The target is a bacteriophage protein from Enterobacterales: MFIPTDILRAALLCVAGEKETREYLKGVYITPTHIKATDGRALVMMEHGCEVGNDIDGVFVFDGDIPDEAVEAEMTAIIADGGNWYAVHYDENEKPICSNMLELLDCQYPDFSKVLPPDPEQCDELPMFGAQLLALPYLMFRHGFGPVKFKPYGKRAPCQLLLDPATNHLYGNPFLVIMPLHSNAFELCQEALNEKGI

The starting binder is a nanobody, numbered sequentially along its chain: QVQLVESGGGLVQAGGSLRLSCAASRSIFSISIMGWYRQAPGKQRELVADILLMGIPNYADSVKGRFTIARDNAKNTAYLQMNSLKPEDTAVYYCNAQIPGIEPESLWGQGTQVTVSS

Computed backbone of the complex, before any changes:
């Protein structure tokens, strides 16, 4: 299976870090048609555009980030060899640059099909978000200048981030959702500072 | 200072049901993935079920179809409904609250015993 390296890199920005104890949150879920990732506060799903007839359907944990050597990689192959799994990154001339070792997890993966409520709640207040979540479109989509439209489903409900047509074309129609903070987020921050004696 | 308060464990016959509850402070619950882990004697602790902030549940294969996890954000409480219990489900069940992010922070309950007799 070949996946655009930029799509894979975007998905990897949405996985949980090394200290996560839930193994399935550290991996990307690759299906015959899509790549999916979540860290529990954000999720992304993208069409990887690989031809039908591939058999890959699994949660893969990468041994680390895609190496800096592969920053300009065009395509990444997800392959099994000798009972091990690899992501091999290729340049625009189909030459291998480097690889990641993968672990294929024996686990279930959350179903994203019902993450959004059927109807948006009417809400006069804008939801609040963590700054790291607001950065995701900039970090994921390397073109940097596309508008992002917020589609909130309520004050404490998921918010879909809608992307520009060029990003949708290049990144397989990203389905990107972030969770808002609690409405008293600034009050909670102040309480935490007080508990630390600051 | 942060506490997770678990309840609902006990002794039950095979095929029976139990409902576990885990209450947390509003400040922790509202930003956490809520979950249940279990540990049988001589075995490693394993994930049973969790539920993301978005309300998306996930289950271990061994409990899928028998157990249901839910979160009540108004009561800051997570529930594990355990149906069709088997002797293999006998374990100490631990509530977990994990704040997601680059460096996730986990909080654990004291554990509640579930014993399924044949």
């Amino acid at each position: 299976m070949f996946i655009p390296t930029d799509i894979l890199r975007a998905a990897l920005l949405c996985v949980a870090g090394e200290k996560e104890t839930r193994e399935y949150l550290k991996g990307v879920y690759i299906t015959p048609t899509h790549i999916k990732a979540t860290d529990g506060r954000a999720l992304v799903m993208m069409e990887h555009g690989c031809e039908v007839g591939n058999d890959i359907d699994g949660v893969f944990v990468f041994d680390g980030d895609i190496p800096d050597e592969a920053v300009e990689a065009e395509m990444t192959a997800i392959i099994a060899d000798g009972g091990n799994w690899y992501a091999v990154h290729y340049d625009e001339n189909e030459k291998p640059i480097c690889s990641n070792m993968l672990e294929l997890l024996d686990c279930q993966y959350p179903d994203f099909s019902k993450v959004l409520p059927p109807d948006p709640e009417q809400c006069d207040e804008l939801p609040m978000f963590g700054a790291q979540l607001l950065a995701l479109p900039y970090l994921m989509f390397r073109h940097g200048f596309g508008p992002v439209k917020f589609k909130p489903y309520g004050k404490r409900a998921p918010c879909q981030l809608l992307l520009d047509p060029a990003t949708n074309h290049l990144y397989g129609n990203p389905f990107l959702v972030i969770m808002p903070l609690h409405s008293n987020a600034f009050e909670l921050c102040q309480e935490a500072l007080n508990e630390k004696g600051i | 200072q942060v506490q997770l308060v678990e309840s609902g464990g006990g002794l039950v016959q095979a095929g029976g049901s139990l409902r576990l509850s885990c209450a947390a402070s509003r400040s922790i619950f509202s930003i956490s993935i809520m979950g249940w882990y279990r540990q049988a004697p001589g075995k490693q602790r394993e994930l049973v079920a969790d539920i993301l902030l978005m309300g998306i549940p996930n289950y271990a294969d061994s409990v899928k179809g028998r157990f249901t996890i839910a979160r009540d954000n108004a009561k800051n409480t997570a529930y594990l409904q355990m149906n069709s219990l088997k002797p293999e489900d006998t374990a100490v069940y631990y509530c977990n609250a994990q704040i997601p992010g680059i460096e996730p922070e986990s909080l654990w309950g004291q554990g509640t015993q579930v014993t399924v007799s044949s």

The structures and binding outcomes here all come from prediction, and none was measured.

## Variant 1: N96V

The first change swapped the binder's polar Asn96, in CDR3, for valine. The starting design could not be placed reliably on the target, so Asn96 had no known partners. Computed binding stayed about level. The variant's placement was also uncertain, and the starting sequence remained the working design.

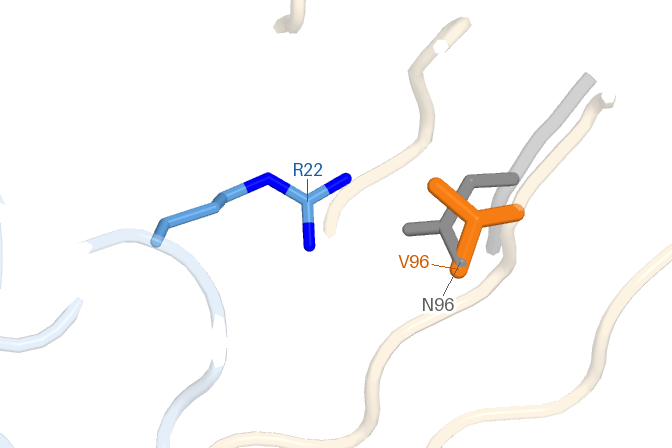
N96V near the target's Arg22, with the old side chain in gray, the new one in orange and the target in blue. Only one of the repeated predictions is pictured each time, with dashes for its possible hydrogen bonds; the text goes by what most predictions agree on, which may be fewer bonds.

## Variant 2: G101H

Histidine replaced the binder's flexible Gly101 in CDR3, also without known contacts. Computed binding went down, and the change was dropped. A side chain here may have restricted the loop, though no dependable complex emerged to check this.

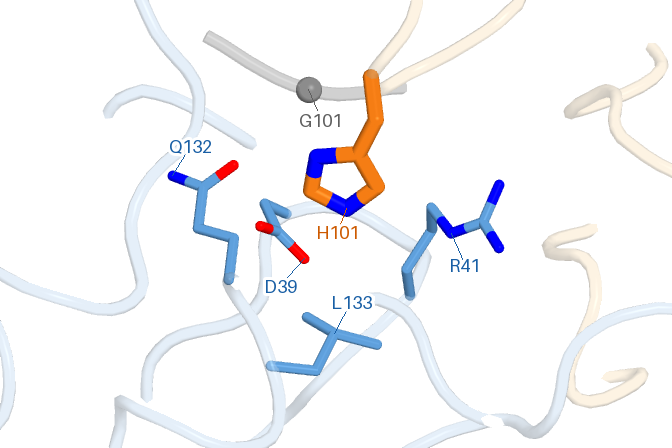
G101H with the target's Asp39, Arg41, Gln132 and Leu133.

## Variant 3: N58D

In the binder's CDR2, Asn58 became aspartate, similar in shape but negatively charged. Its contacts were likewise unknown. The swap lowered computed binding and was set aside. The binding geometry remained too uncertain to say why.

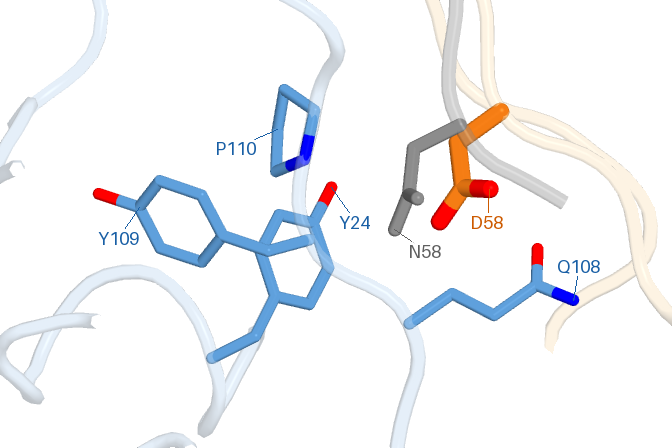
N58D with the target's Tyr24, Gln108, Tyr109 and Pro110.

## Variant 4: L52S

The binder's Leu52, another CDR2 residue with no established partners, became a small, polar serine. Computed binding fell, so leucine stayed. Losing hydrophobic surface may have mattered, but the model offered no trustworthy contacts.

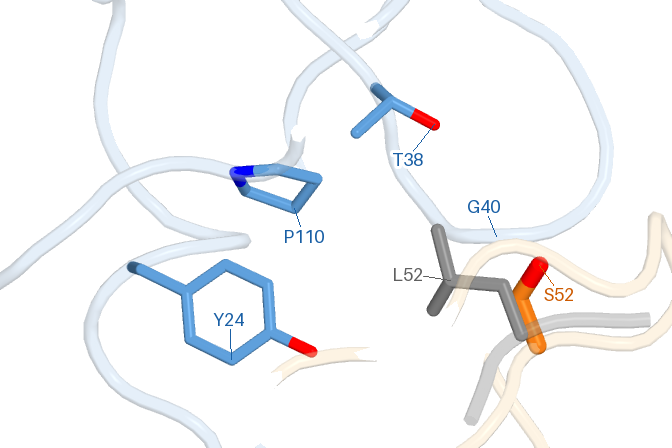
L52S with the target's Tyr24, Thr38, Gly40 and Pro110.

## Variant 5: G35H/S106A

This variant put histidine at the binder's Gly35 in CDR1 and alanine at Ser106 in CDR3, neither of which had known contacts. Together they brought computed binding down, and both were discarded. The complex was still unresolved, and neither change could be singled out.

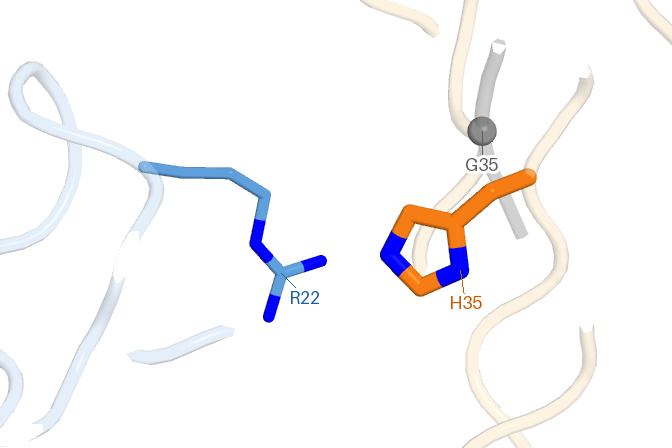
G35H with the target's Arg22.

## Variant 6: E103K

Lysine reversed the charge of the binder's Glu103 in CDR3, whose partners were unknown. Down went computed binding, again without a reliable structure to explain it. The working design was unchanged.

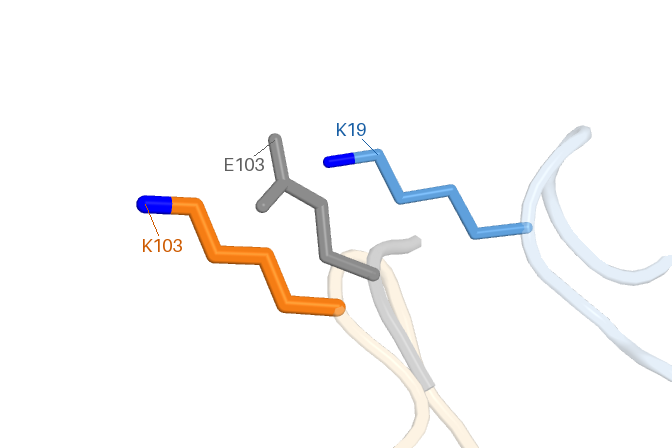
E103K with the target's Lys19.

## Variant 7: M54F

The binder's Met54 in CDR2, with no assigned contacts, became phenylalanine. Computed binding went up, and this became the working design.

The nanobody now had a well-defined position. Its Phe54 nestled against the target's Gly40, Arg41, Ala42, Leu43, Val115, Pro158, Val177, Ile178 and Met179. This pocket is largely hydrophobic, and a broad, rigid ring probably filled it better than a flexible methionine.

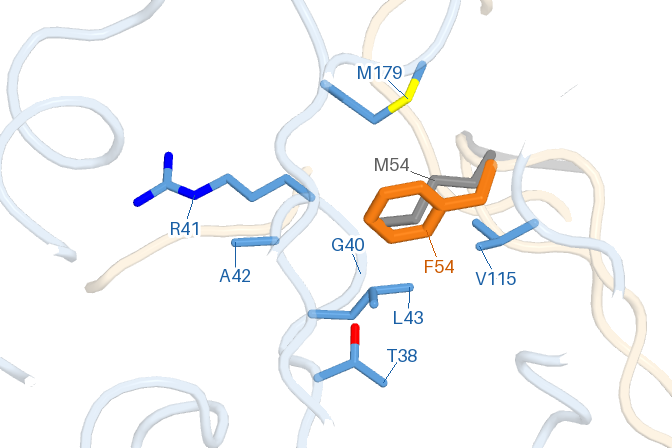
M54F among the target's Thr38, Gly40, Arg41, Ala42, Leu43, Val115 and Met179.

## Variant 8: R26Q/I99E

The binder's Arg26 in CDR1, which lay against the target's His182, became glutamine. Ile99 in CDR3, which had no consistent target contact, became glutamate. Computed binding rose sharply, and both changes were kept.

Gln26 hydrogen-bonded to the target's Asn184, while Glu99 found no steady partner. The binder's Ile28 settled onto the target's helical Leu188 and Cys189, and its Ser32 onto Gly40. Its Ser30, Asp50 and Leu53 lost packing against the target's His182, Tyr24 and Arg41, respectively. A better-seated CDR1 may explain the gain, but the credit cannot be divided between the changes.

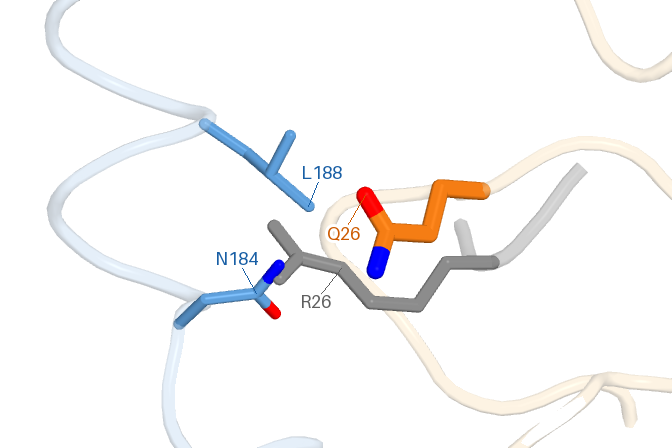
R26Q with the target's Asn184 and Leu188, the old binder superimposed on the new pose.

## Variant 9: I33V

The binder's Ile33 in CDR1 rested on the target's Arg22 and Leu25. Trimming it to valine raised computed binding, and the change joined the working design.

Val33 kept both contacts. The binder's Leu53 gained a backbone-to-backbone hydrogen bond with the target's Gly40, and its Asn58 met the target's Tyr24. A little less bulk may have let the surfaces fit more closely.

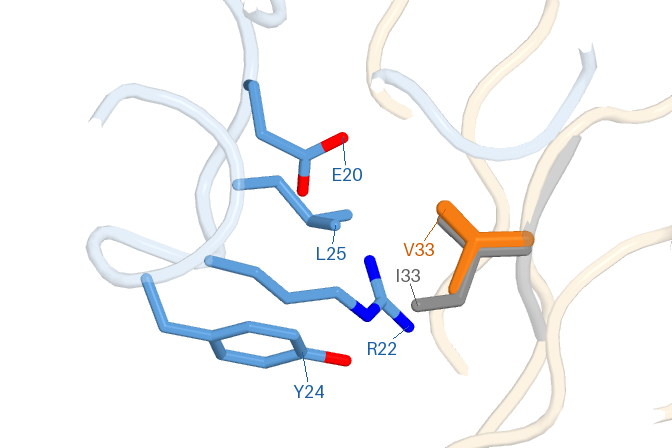
I33V with the target's Glu20, Arg22, Tyr24 and Leu25.

## Variant 10: D50R

Arginine replaced the binder's Asp50 in CDR2, which formed a salt bridge with the target's Arg22 and a hydrogen bond to its Tyr24. Computed binding went down steeply, and the change was rejected. The nanobody no longer had a clear position, probably because a long, positive side chain now faced Arg22 in place of a compact acid.

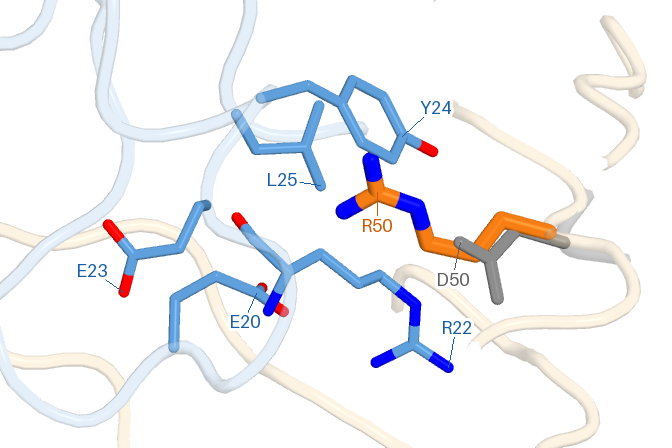
D50R, overlaid on the earlier design's pose, with the target's Glu20, Arg22, Glu23, Tyr24 and Leu25.

## Variant 11: Q98D

The binder's Gln98 in CDR3, which leaned on the target's Glu20, became aspartate. Computed binding hardly moved, and glutamine was retained. Asp98 sat close to the similarly charged Glu20 at no evident cost, perhaps because water or nearby positive residues softened the repulsion.

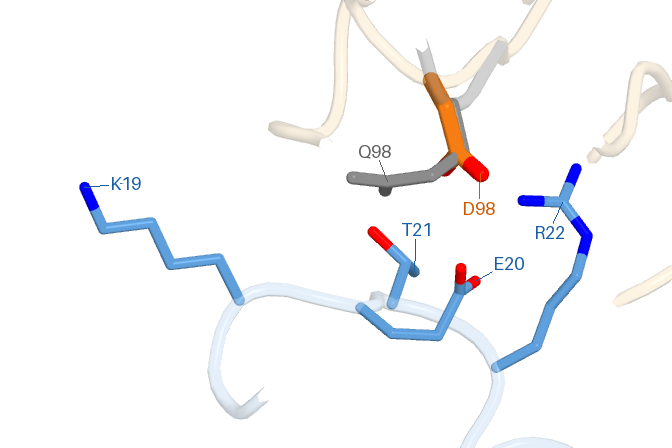
Q98D with the target's Lys19, Glu20, Thr21 and Arg22.

## Variant 12: F29L

Leucine took the place of the binder's Phe29 in CDR1, which only grazed the target's Arg41 and Leu181. Computed binding held steady, leaving the working design as it was. Leu29 still brushed Leu181, and the binder's Pro100 lost contact with the target's Arg41. The ring apparently contributed little that leucine could not.

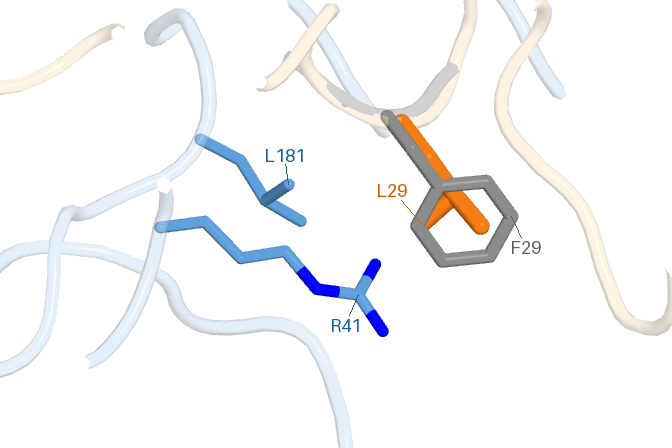
F29L with the target's Arg41 and Leu181.

## Variant 13: L52G

The binder's Leu52 now sat against the target's Leu25, Gly40 and Pro110. Replacing it with glycine caused a large drop in computed binding, so leucine stayed. The predicted complex lost its definition. Together with the earlier serine result, this suggests that the site needs hydrophobic bulk.

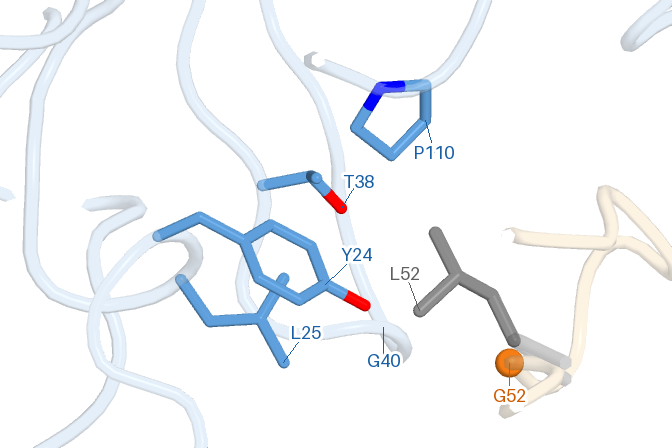
L52G with the target's Tyr24, Leu25, Thr38, Gly40 and Pro110.

## Variant 14: V33A

Alanine shortened the binder's Val33, which touched the target's Arg22 and Leu25. Computed binding was essentially unchanged, and valine was kept.

Ala33 reached Arg22 but not Leu25. The backbone bond from the binder's Leu53 to the target's Gly40 disappeared, as did the contact from its Pro100 to Arg41. Since these losses were tolerated, avoiding excess bulk may matter more at position 33 than any single contact.

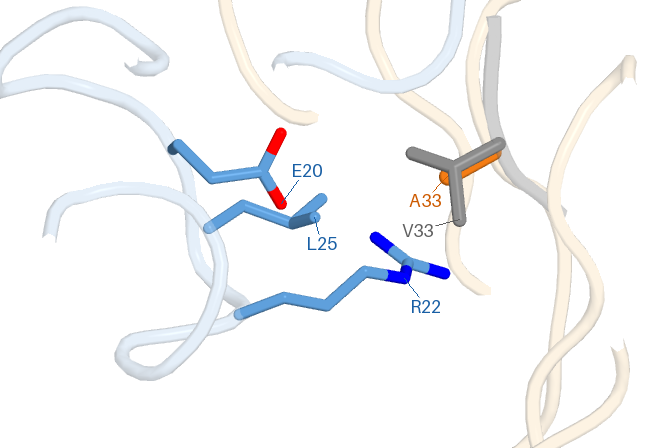
V33A with the target's Glu20, Arg22 and Leu25.

## Variant 15: V33K

The same binder valine, beside the target's Arg22 and Leu25, next became lysine. Computed binding plunged, and the variant was dropped. No reliable placement remained. Lysine was probably too long for a spot that favored valine and alanine over isoleucine, and its charge would repel Arg22.

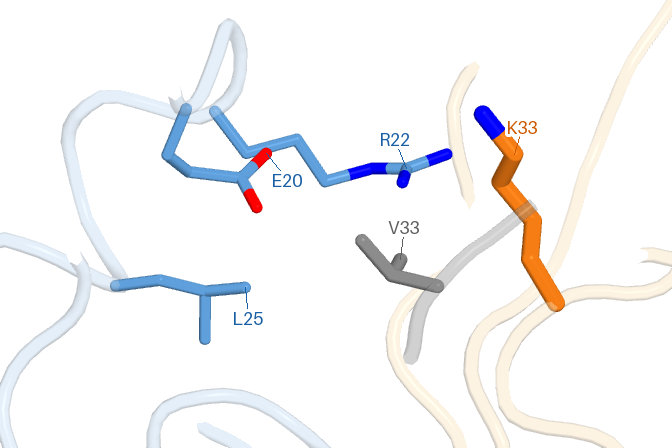
V33K with the target's Glu20, Arg22 and Leu25.

## Variant 16: S30D

The binder's Ser30 in CDR1, hydrogen-bonded to the backbone of the target's Pro180, became aspartate. Computed binding went far down, and serine stayed.

Asp30 formed a salt bridge with the target's Arg156 and touched its His182. The binder's Gln26 and Gln98 gained hydrogen bonds to the target's His182 and Thr21, and its Asn58 reached Pro110. However, the binder's Ile28 left the target's Leu188 and Cys189, and its Ser32 left Gly40. The new contacts seem to have been a poor trade for that CDR1 packing.

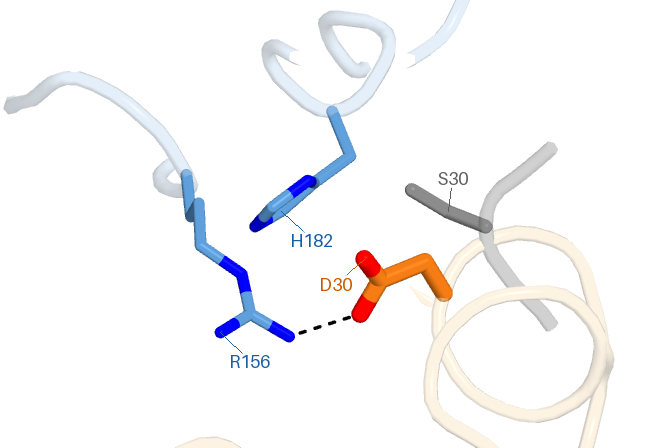
S30D with the target's Arg156 and His182, the old binder superimposed on the new pose.

## Variant 17: P100E

Glutamate replaced the binder's Pro100 in CDR3, which rested against the target's Arg41. Computed binding went up, and the change was carried forward.

Glu100 kept that contact but lay near the target's acidic Glu20 and Asp39, so its own contacts do not explain the gain. Elsewhere, the binder's Ser30 met the target's Arg41, its Ser32 hydrogen-bonded to the backbone of Asp39, and its Pro104 reached Lys19. Removing the rigid proline may have let the loops settle better.

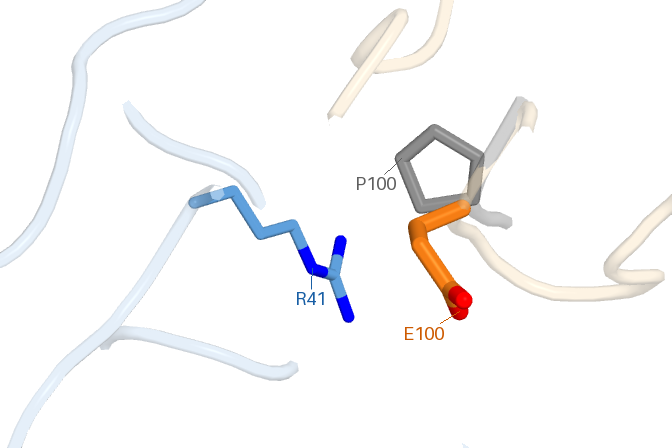
P100E with the target's Arg41.

## Variant 18: N96F

The binder's Asn96, now hydrogen-bonded to the target's Thr21 and Arg22, became phenylalanine. Computed binding declined, and asparagine was retained.

Phe96 merely pressed against Arg22. The binder's Tyr37 lost its contacts with the target's Thr21 and Arg22, and its Val33 lost Leu25. New hydrogen bonds from the binder's Gln98 to Arg22 and from its Ser106 to the target's Lys19 backbone did not compensate. The ring probably crowded a polar network. Valine had been neutral here, but it is smaller and was tried before the nanobody had a defined position.

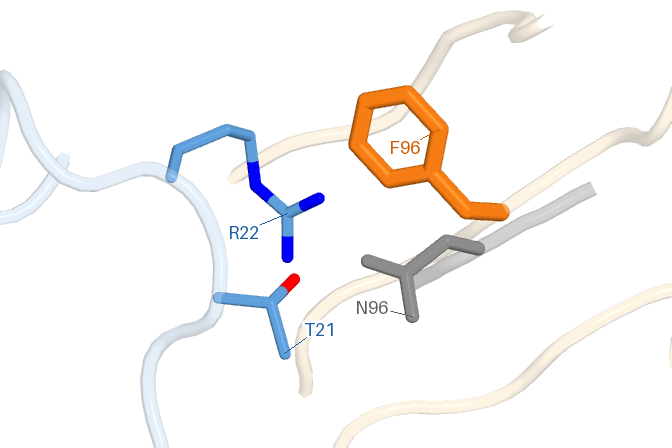
N96F with the target's Thr21 and Arg22.

## What this target wants

The best design came from variant 17 and carried R26Q/I33V/M54F/I99E/P100E. Its computed binding was far above the starting design's, with a confidently predicted interface.

Its sequence was: QVQLVESGGGLVQAGGSLRLSCAASQSIFSISVMGWYRQAPGKQRELVADILLFGIPNYADSVKGRFTIARDNAKNTAYLQMNSLKPEDTAVYYCNAQEEGIEPESLWGQGTQVTVSS

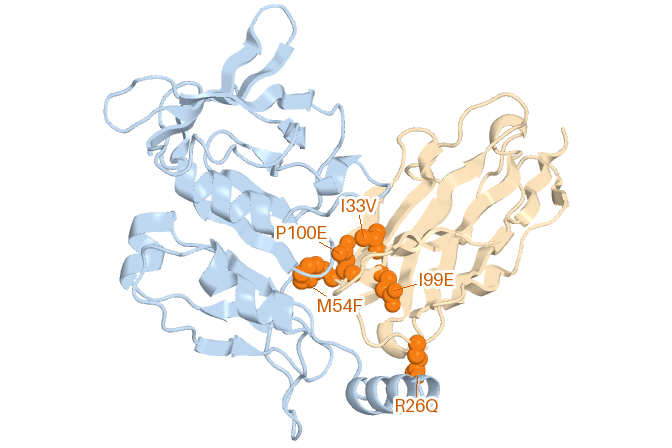
The final complex, with the target in pale blue, the binder in pale orange and the changed side chains as orange spheres.

The predictions favor a hydrophobic anchor in the binder's CDR2: Phe54 in the pocket lined by the target's Ala42, Leu43, Val177 and Met179, with Leu52 against the target's Leu25 and Pro110. Around the target's Arg22, they favor a binder with an acid at position 50, a small nonpolar residue at 33, and hydrogen bonds from Asn96 and Tyr37.

In CDR1, the favored arrangement keeps the binder's Ile28 on the target's Leu188 and Cys189, with Gln26 bonded to its Asn184, although Gln26 was never tested apart from Glu99. Glutamate is preferred to proline at binder position 100, while 29 and 98 tolerated the similar residues tried.

The predictions argue against positive charges facing the target's Arg22, a shrunken side chain at binder position 52, a bulky ring at 96, and an aspartate at 30, whose salt bridge came with a loss of CDR1 packing.